The target is the ribosomal processing cysteine protease Prp from Proteinivoraceae.

Target sequence: MVKVSFKKEKENYVGYEIVGHSGYSQHGEDIVCAAISALAQTTLLGIKKLVTEDLTYDVRSGYLKVTYPKKLTEKQRADVNLLTEAMFLGLREIEKQYEKYLKVSIVSI

Starting minibinder sequence: MSEEEEEEEEELIEEAKKLLRLAAEQQLKMREMLLENMEDPEKVREFIELMNEVMFFAYMKIAKALGIKKGELPELEEVFEEIMERFR

Predicted complex (target, then binder):
């Protein structure tokens, strides 16, 4: 099972974390992991390319953590929120059909 | 190869097609959100090109997970080509 958590401070996303994405998965879990990775990579690369290169990420086998900068302009914050919300909504649609393989949550700080 | 193994493989292929379409739908929704809300059309266009590359990598990862080489499964390739037409 892959668990994706989005960290939110009030209305602003501050990052996301993906746990349980491993190479030991059965074929069914591997194809779901590919779809999750597509949305997660799109969001990470989109923020880096379109908004700011000043984000931090930690990538390991079965683990990805992305942390957004604390200092963002109002425009950068709106753009980060937009990209992250799109990722959340997309993963929630996948979760609806693949509940055995994916759990999506928002954690308020 | 047993009948059980053939049926399991066919189910995985059908799930892979569903997942590719579902992921593509979410990418298209993200594209719409960006076009409606971001102010820089050049940056949005560059991002759309990036989304196309990510979808290609998603397809390659799914094919690899199924243990197939490019071009060995016309059904999956057909779905991917359908998706890429929608992304144009």

All structures and outcomes described here were predicted by computation, and none was measured in an experiment.

## Design 1: Q27M

Q27, on the binder's first helix, lay against target L39 and T42 and hydrogen-bonded to the threonine. With methionine there, the design ranked higher and became the parent, the running best on which further edits were made. M27 only grazed target A38, L39 and T42, so the contacts explain little, though a nonpolar side chain may be easier to bury here than an amide.

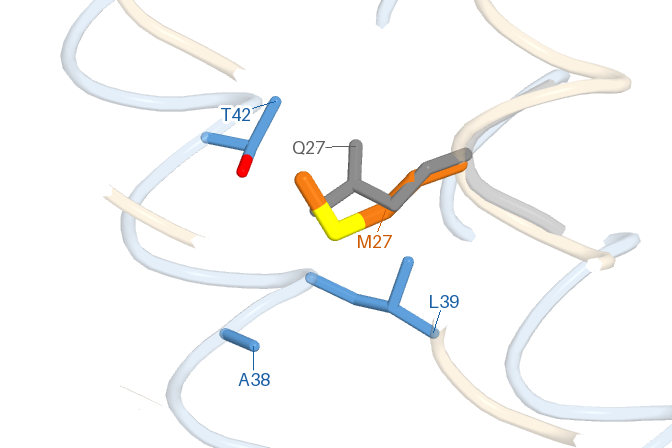
Q27M beside target A38, L39 and T42, with the old side chain in gray, the new one in orange and target residues in blue. Throughout, dashed lines are the polar contacts of just the one model drawn; a bond that most other predictions lack is treated as absent in the text.

## Design 2: L19F and I62S

Binder L19, on helix 1, nestled among target I31, V32 and Y98, while I62, on helix 2, rested on target A34. The double edit gave a far poorer predicted binder and was dropped. It could not be placed reliably on the target. Crowding by the ring and loss of nonpolar surface at position 62 are both plausible causes.

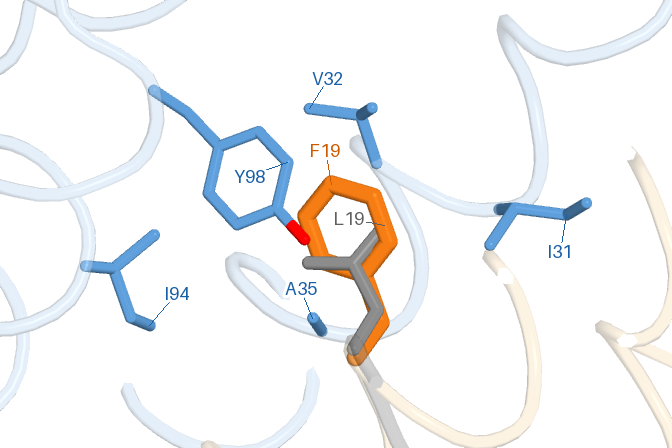
L19F with target I31, V32, A35, I94 and Y98.

## Design 3: E15F

E15, on helix 1, was linked to target Y98 by a backbone hydrogen bond. Phenylalanine was predicted to be strongly deleterious. Yet the ring reached target G28, I31, V32, Y98 and Y101, and binder I62 and L66 settled against target I31. These added contacts do not explain the result, and show that a more extensive interface need not rank higher.

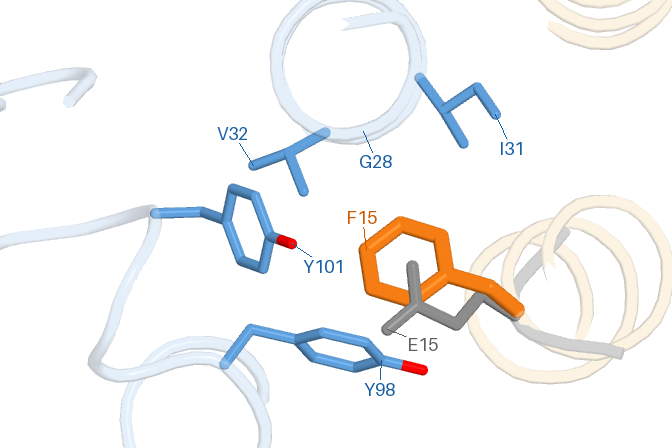
E15F among target G28, I31, V32, Y98 and Y101.

## Design 4: M38T and F47L

M38, in the loop between the binder's helices, touched target L50 and D79, and F47, on helix 2, covered target T42, G46, L50 and L83. Shrinking both ranked lower than the parent. T38 had no lasting contact, and L47 reached only target L50. Lost nonpolar packing is the likely cost, though it cannot be divided between the edits.

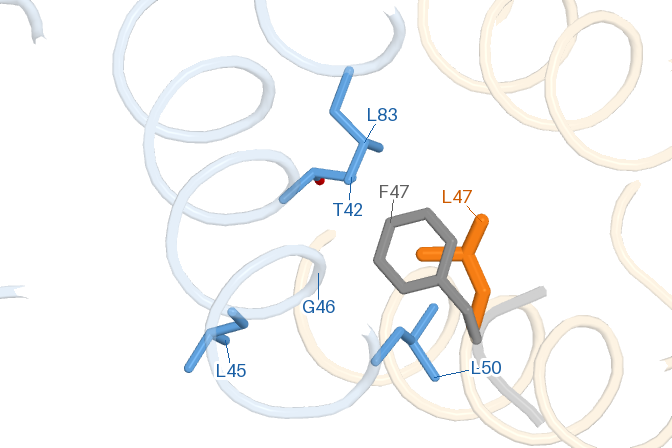
F47L with target T42, L45, G46, L50 and L83.

## Design 5: A16I

A16, on helix 1, just brushed target I31. The isoleucine variant was expected to be a much weaker binder. No dependable model of its complex emerged, but a bulky, β-branched side chain may simply not fit where a methyl group did.

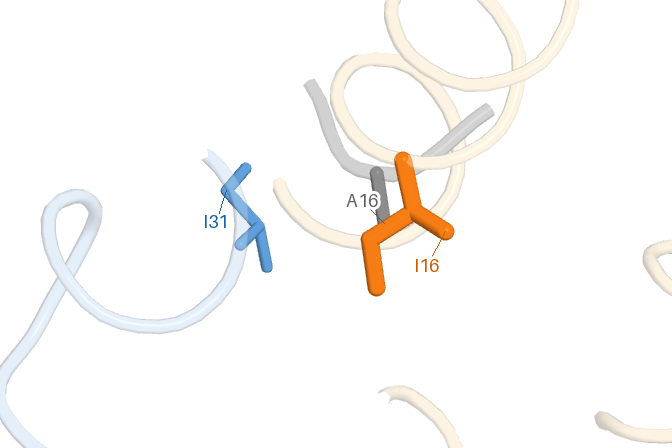
A16I next to target I31.

## Design 6: E15D and K61R

Both edits conserved charge. Binder E15 had its backbone hydrogen bond with target Y98, and K61, on helix 2, leaned on target A34. This design was a better predicted binder, and both edits were carried forward. D15 packed against and hydrogen-bonded to target Y24 and Y98, while R61 kept A34 and added a hydrogen bond to target S37. The shorter acid and the longer base may each have placed a polar group better, but neither was tried alone.

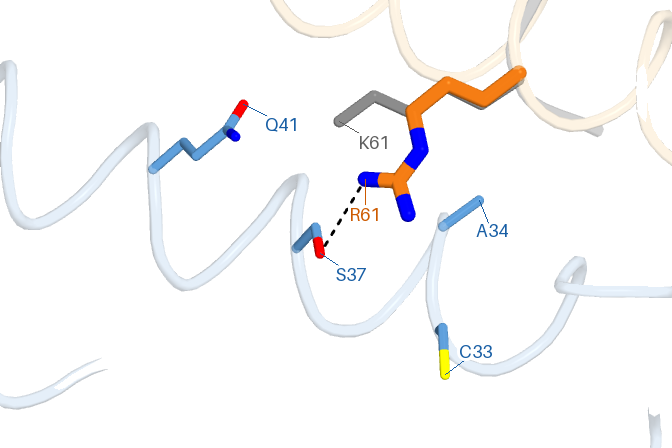
K61R near target C33, A34, S37 and Q41.

## Design 7: F47R and A58L

On helix 2, F47 lay across target T42, G46 and L50, and A58 made glancing contact with target A34 and A38. Together the edits ranked far lower, and the binding mode was left uncertain. Arginine would bring a charge onto a largely nonpolar patch, and leucine might prop the helix away from the target. Either could have been enough.

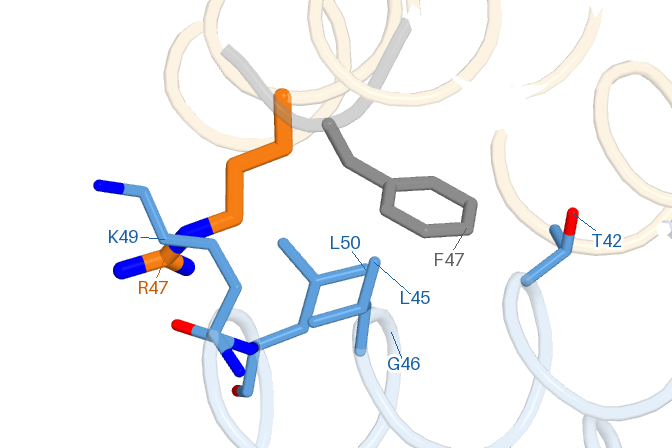
F47R, with the variant laid onto the parent's pose, beside target T42, L45, G46, K49 and L50.

## Design 8: K18R and E36K

On helix 1, K18 hydrogen-bonded to target Q97, whereas E36 had no consistent partner on the target. The pair was predicted to be beneficial, and this design became the parent. R18 lay against target Y98 and hydrogen-bonded to it, K36 stayed free, and binder K43 gained a hydrogen bond to the backbone of target L50. Arginine's flat guanidinium suits a tyrosine neighbor, although the charge reversal at position 36 may also have mattered.

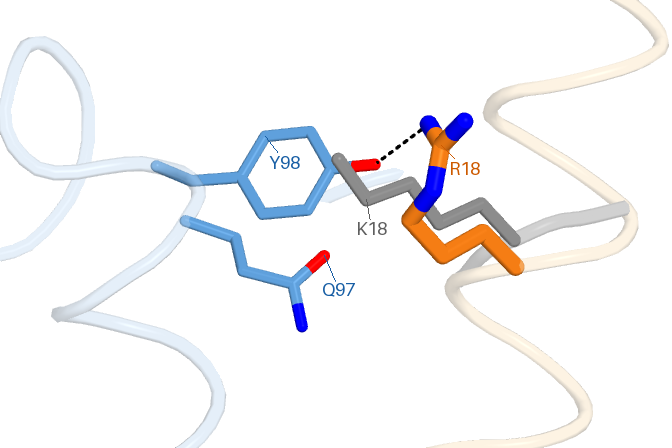
K18R with target Q97 and Y98.

## Design 9: M33F

M33, late in helix 1, sat on target L82 and A86. Phenylalanine made for a poorer predicted binder. It touched the same residues, so the contacts offer no clear cause. Perhaps a rigid ring adapts less well to this surface than an aliphatic chain.

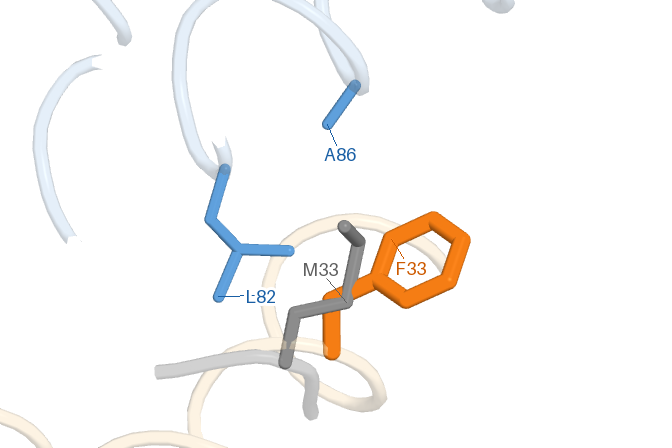
M33F against target L82 and A86.

## Design 10: R61E

This edit reversed the charge of binder R61, which rested on target A34 and hydrogen-bonded to S37. The design ranked lower. E61 lost that bond and scarcely reached A34, and binder L12 and D15 let go of target Y24. Glutamate is shorter than arginine and cannot donate a hydrogen bond, which may account for the drop.

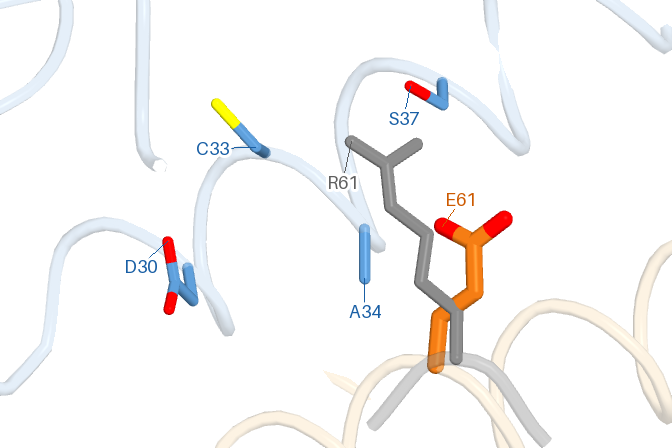
R61E near target D30, C33, A34 and S37.

## Design 11: L12Q and R18Y

In the parent's first helix, L12 contacted target Y24, and R18 both packed against and hydrogen-bonded to target Y98. Replacing the two was predicted to be highly deleterious. Q12 only skimmed target I31, while Y18 lay against target Q97 and Y98 without a hydrogen bond. Lysine and arginine had each made such a bond from position 18, so its absence may have hurt, as may the loss of the leucine.

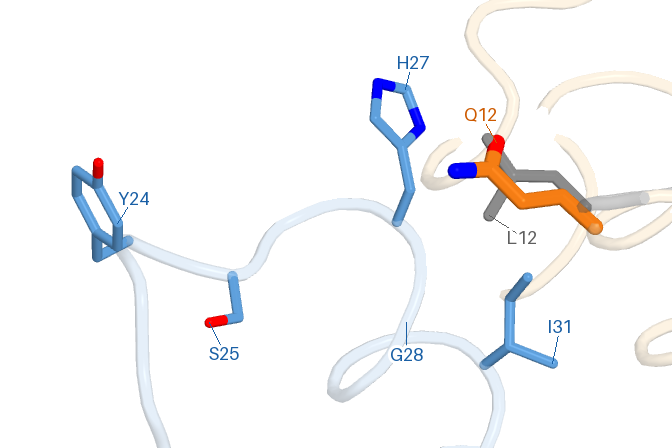
L12Q with target Y24, S25, H27, G28 and I31.

## Design 12: L12G

Here binder L12, the neighbor of target Y24, was edited alone. A weaker binder was expected with glycine, which kept only faint contact with target Y24 and I31. Removing the side chain gives up nonpolar surface, and glycine also tends to destabilize helices, so the cost may lie partly in the binder's own fold.

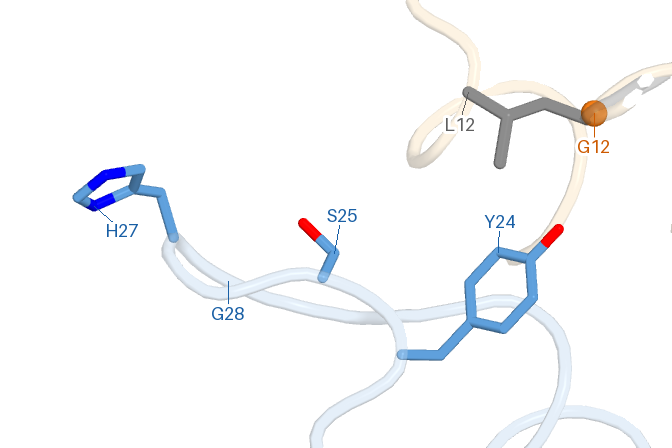
L12G beside target Y24, S25, H27 and G28.

## Design 13: M33L

Leucine replaced binder M33 over target L82 and A86. The edit was predicted to be neutral, and the parent was kept. L33 held only L82, binder L34 picked up target L50, and the contacts with target Y24 disappeared. Set beside M33F, this suggests that the site accepts an aliphatic side chain more readily than an aromatic one.

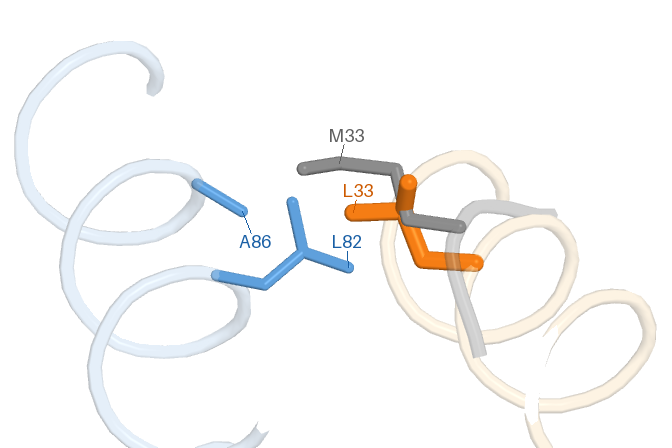
M33L against target L82 and A86.

## Design 14: L19M and N37H

Binder L19 was surrounded by target I31, V32, A35 and Y98. N37, in the binder's loop, touched target L82 and had a backbone hydrogen bond with K75. The edited design ranked far lower. M19 kept the leucine's partners and added target I94, while H37 stayed on L82 but lost the bond. That loss or methionine's greater flexibility could be responsible.

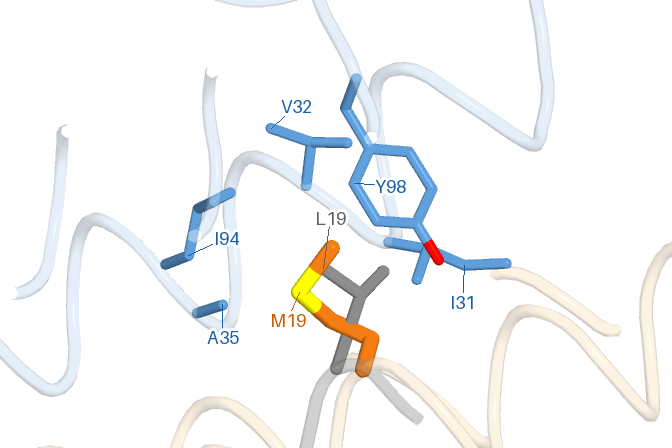
L19M among target I31, V32, A35, I94 and Y98.

## Design 15: R61I

Isoleucine took the place of binder R61, the partner of target A34 and S37. The result was a much poorer predicted binder. I61 still met A34 but could not bond to S37, and a new salt bridge between binder E46 and target K49 did not compensate. Both replacements of the arginine lost the S37 bond, suggesting that it matters, though this does not explain why isoleucine cost more than glutamate.

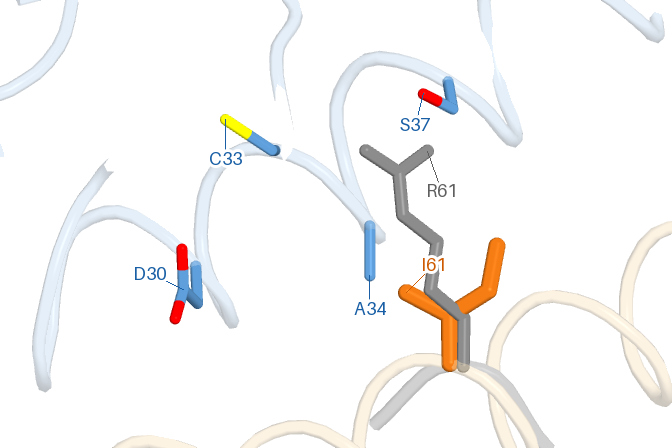
R61I near target D30, C33, A34 and S37.

## Design 16: L66M

L66, on helix 2, made only light contact with target H27 and I31. Methionine was predicted to be strongly deleterious. M66 grazed I31 alone, and distant contacts shifted, with binder M30, N37 and V54 losing their links to target M87, K75 and Q41, respectively. The binder may have sat differently, since the local change hardly explains so large an effect.

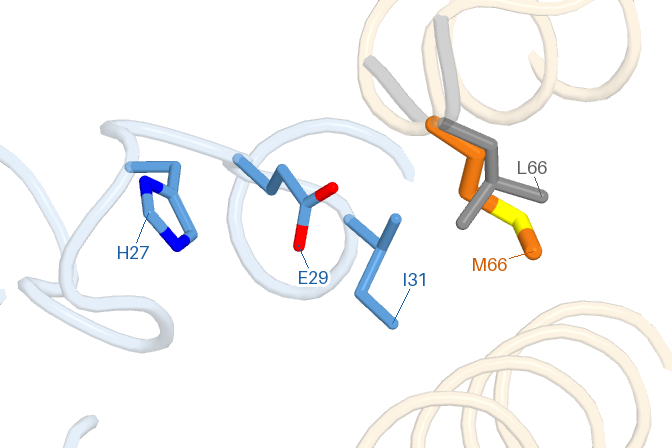
L66M with target H27, E29 and I31.

## Design 17: L19F and E53D

Binder L19, amid target I31, V32, A35 and Y98, was edited along with E53, a helix 2 residue with no persistent target contact. This design was expected to be a far weaker binder. F19 lost A35, D53 remained unengaged, and the contacts with target Y24 went. Every design that replaced L19 ranked far lower, which points to a site shaped for leucine, although each carried a second edit.

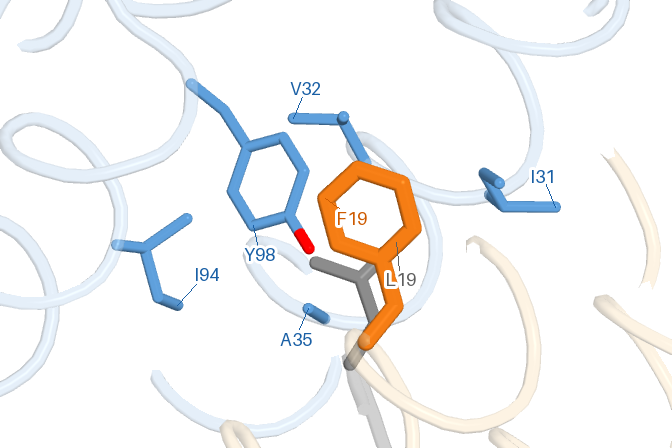
L19F among target I31, V32, A35, I94 and Y98.

## Design 18: Q26L

Q26, on helix 1, fitted against target L39 and G90. With leucine, the design ranked much lower. L26 kept L39 but lost G90, and binder V54 parted from target Q41. A glycine leaves the target's backbone exposed, and leucine's forked, nonpolar end may fit poorly against it.

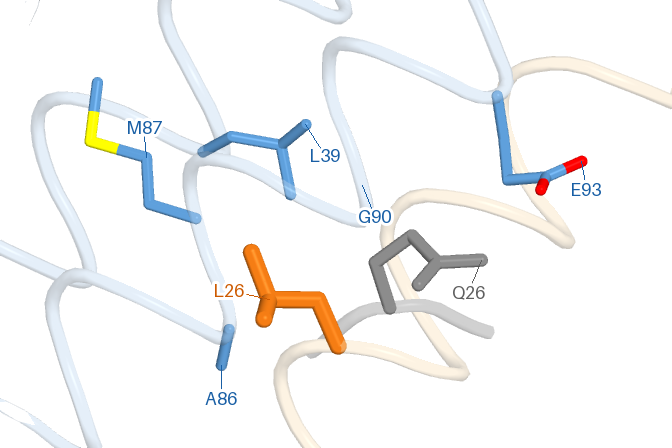
Q26L with target L39, A86, M87, G90 and E93.

## Design 19: Q26T

The same binder glutamine, against target L39 and G90, became threonine. This was a better predicted binder, and the edit was kept. T26 retained both partners, while binder L19, M27 and M30 gained packing against target I94, A38 and L83, respectively. The smaller side chain probably let helix 1 settle closer. The contacts with target Y24 were lost, so they appear dispensable, as M33L had also suggested.

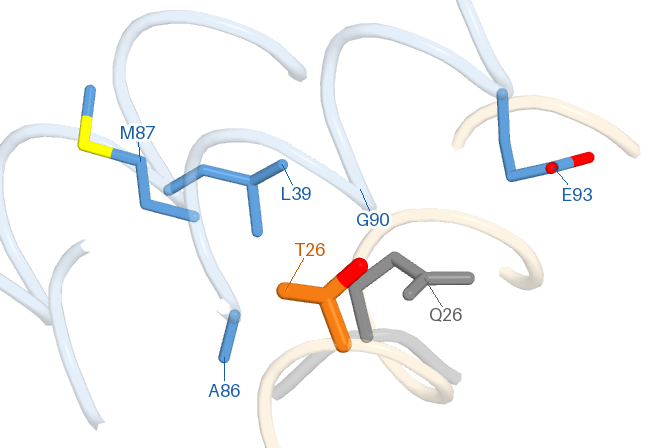
Q26T with target L39, A86, M87, G90 and E93.

## The final design

Design 19 was the best overall and ranked far higher than the start, with a confidently predicted interface. It carried E15D, K18R, Q26T, Q27M, E36K and K61R.

Final sequence: MSEEEEEEEEELIEDAKRLLRLAAETMLKMREMLLKNMEDPEKVREFIELMNEVMFFAYMRIAKALGIKKGELPELEEVFEEIMERFR

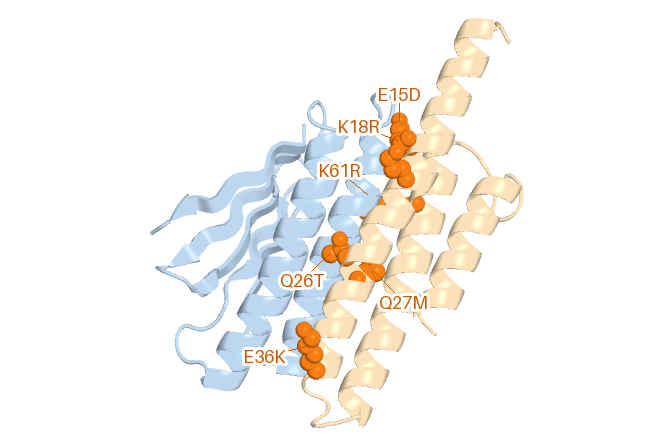
The whole final complex, with the target in pale blue, the binder in pale orange and the side chains that differ from the start as orange spheres.

## What this target wants

The predictions favor a closely fitted nonpolar core. On the binder's first helix, that means leucine at 19 for the target patch of I31, V32, A35, I94 and Y98, compact threonine at 26 opposite target G90, methionine at 27 by target A38, and methionine or leucine at 33 over target L82. On the second helix, they favor keeping F47 across target T42, G46 and L50, and I62 against target I31 and A34. The evidence for positions 19, 47 and 62 comes only from paired edits. Binder L22, M30, L50 and V54 also line the interface but were never varied.

Around this core, the predictions favor hydrogen-bonding side chains on the binder: arginine at 61 for target S37 and, less certainly, aspartate at 15 and arginine at 18 for target Y98. They disfavor aromatic rings at binder positions 15, 33 and probably 19, isoleucine in place of A16, leucine at 26, and the replacements tried for L12 and L66. Light contact did not mean that a position was free to change, and added bulk often ranked lower even when it reached as much of the target or more.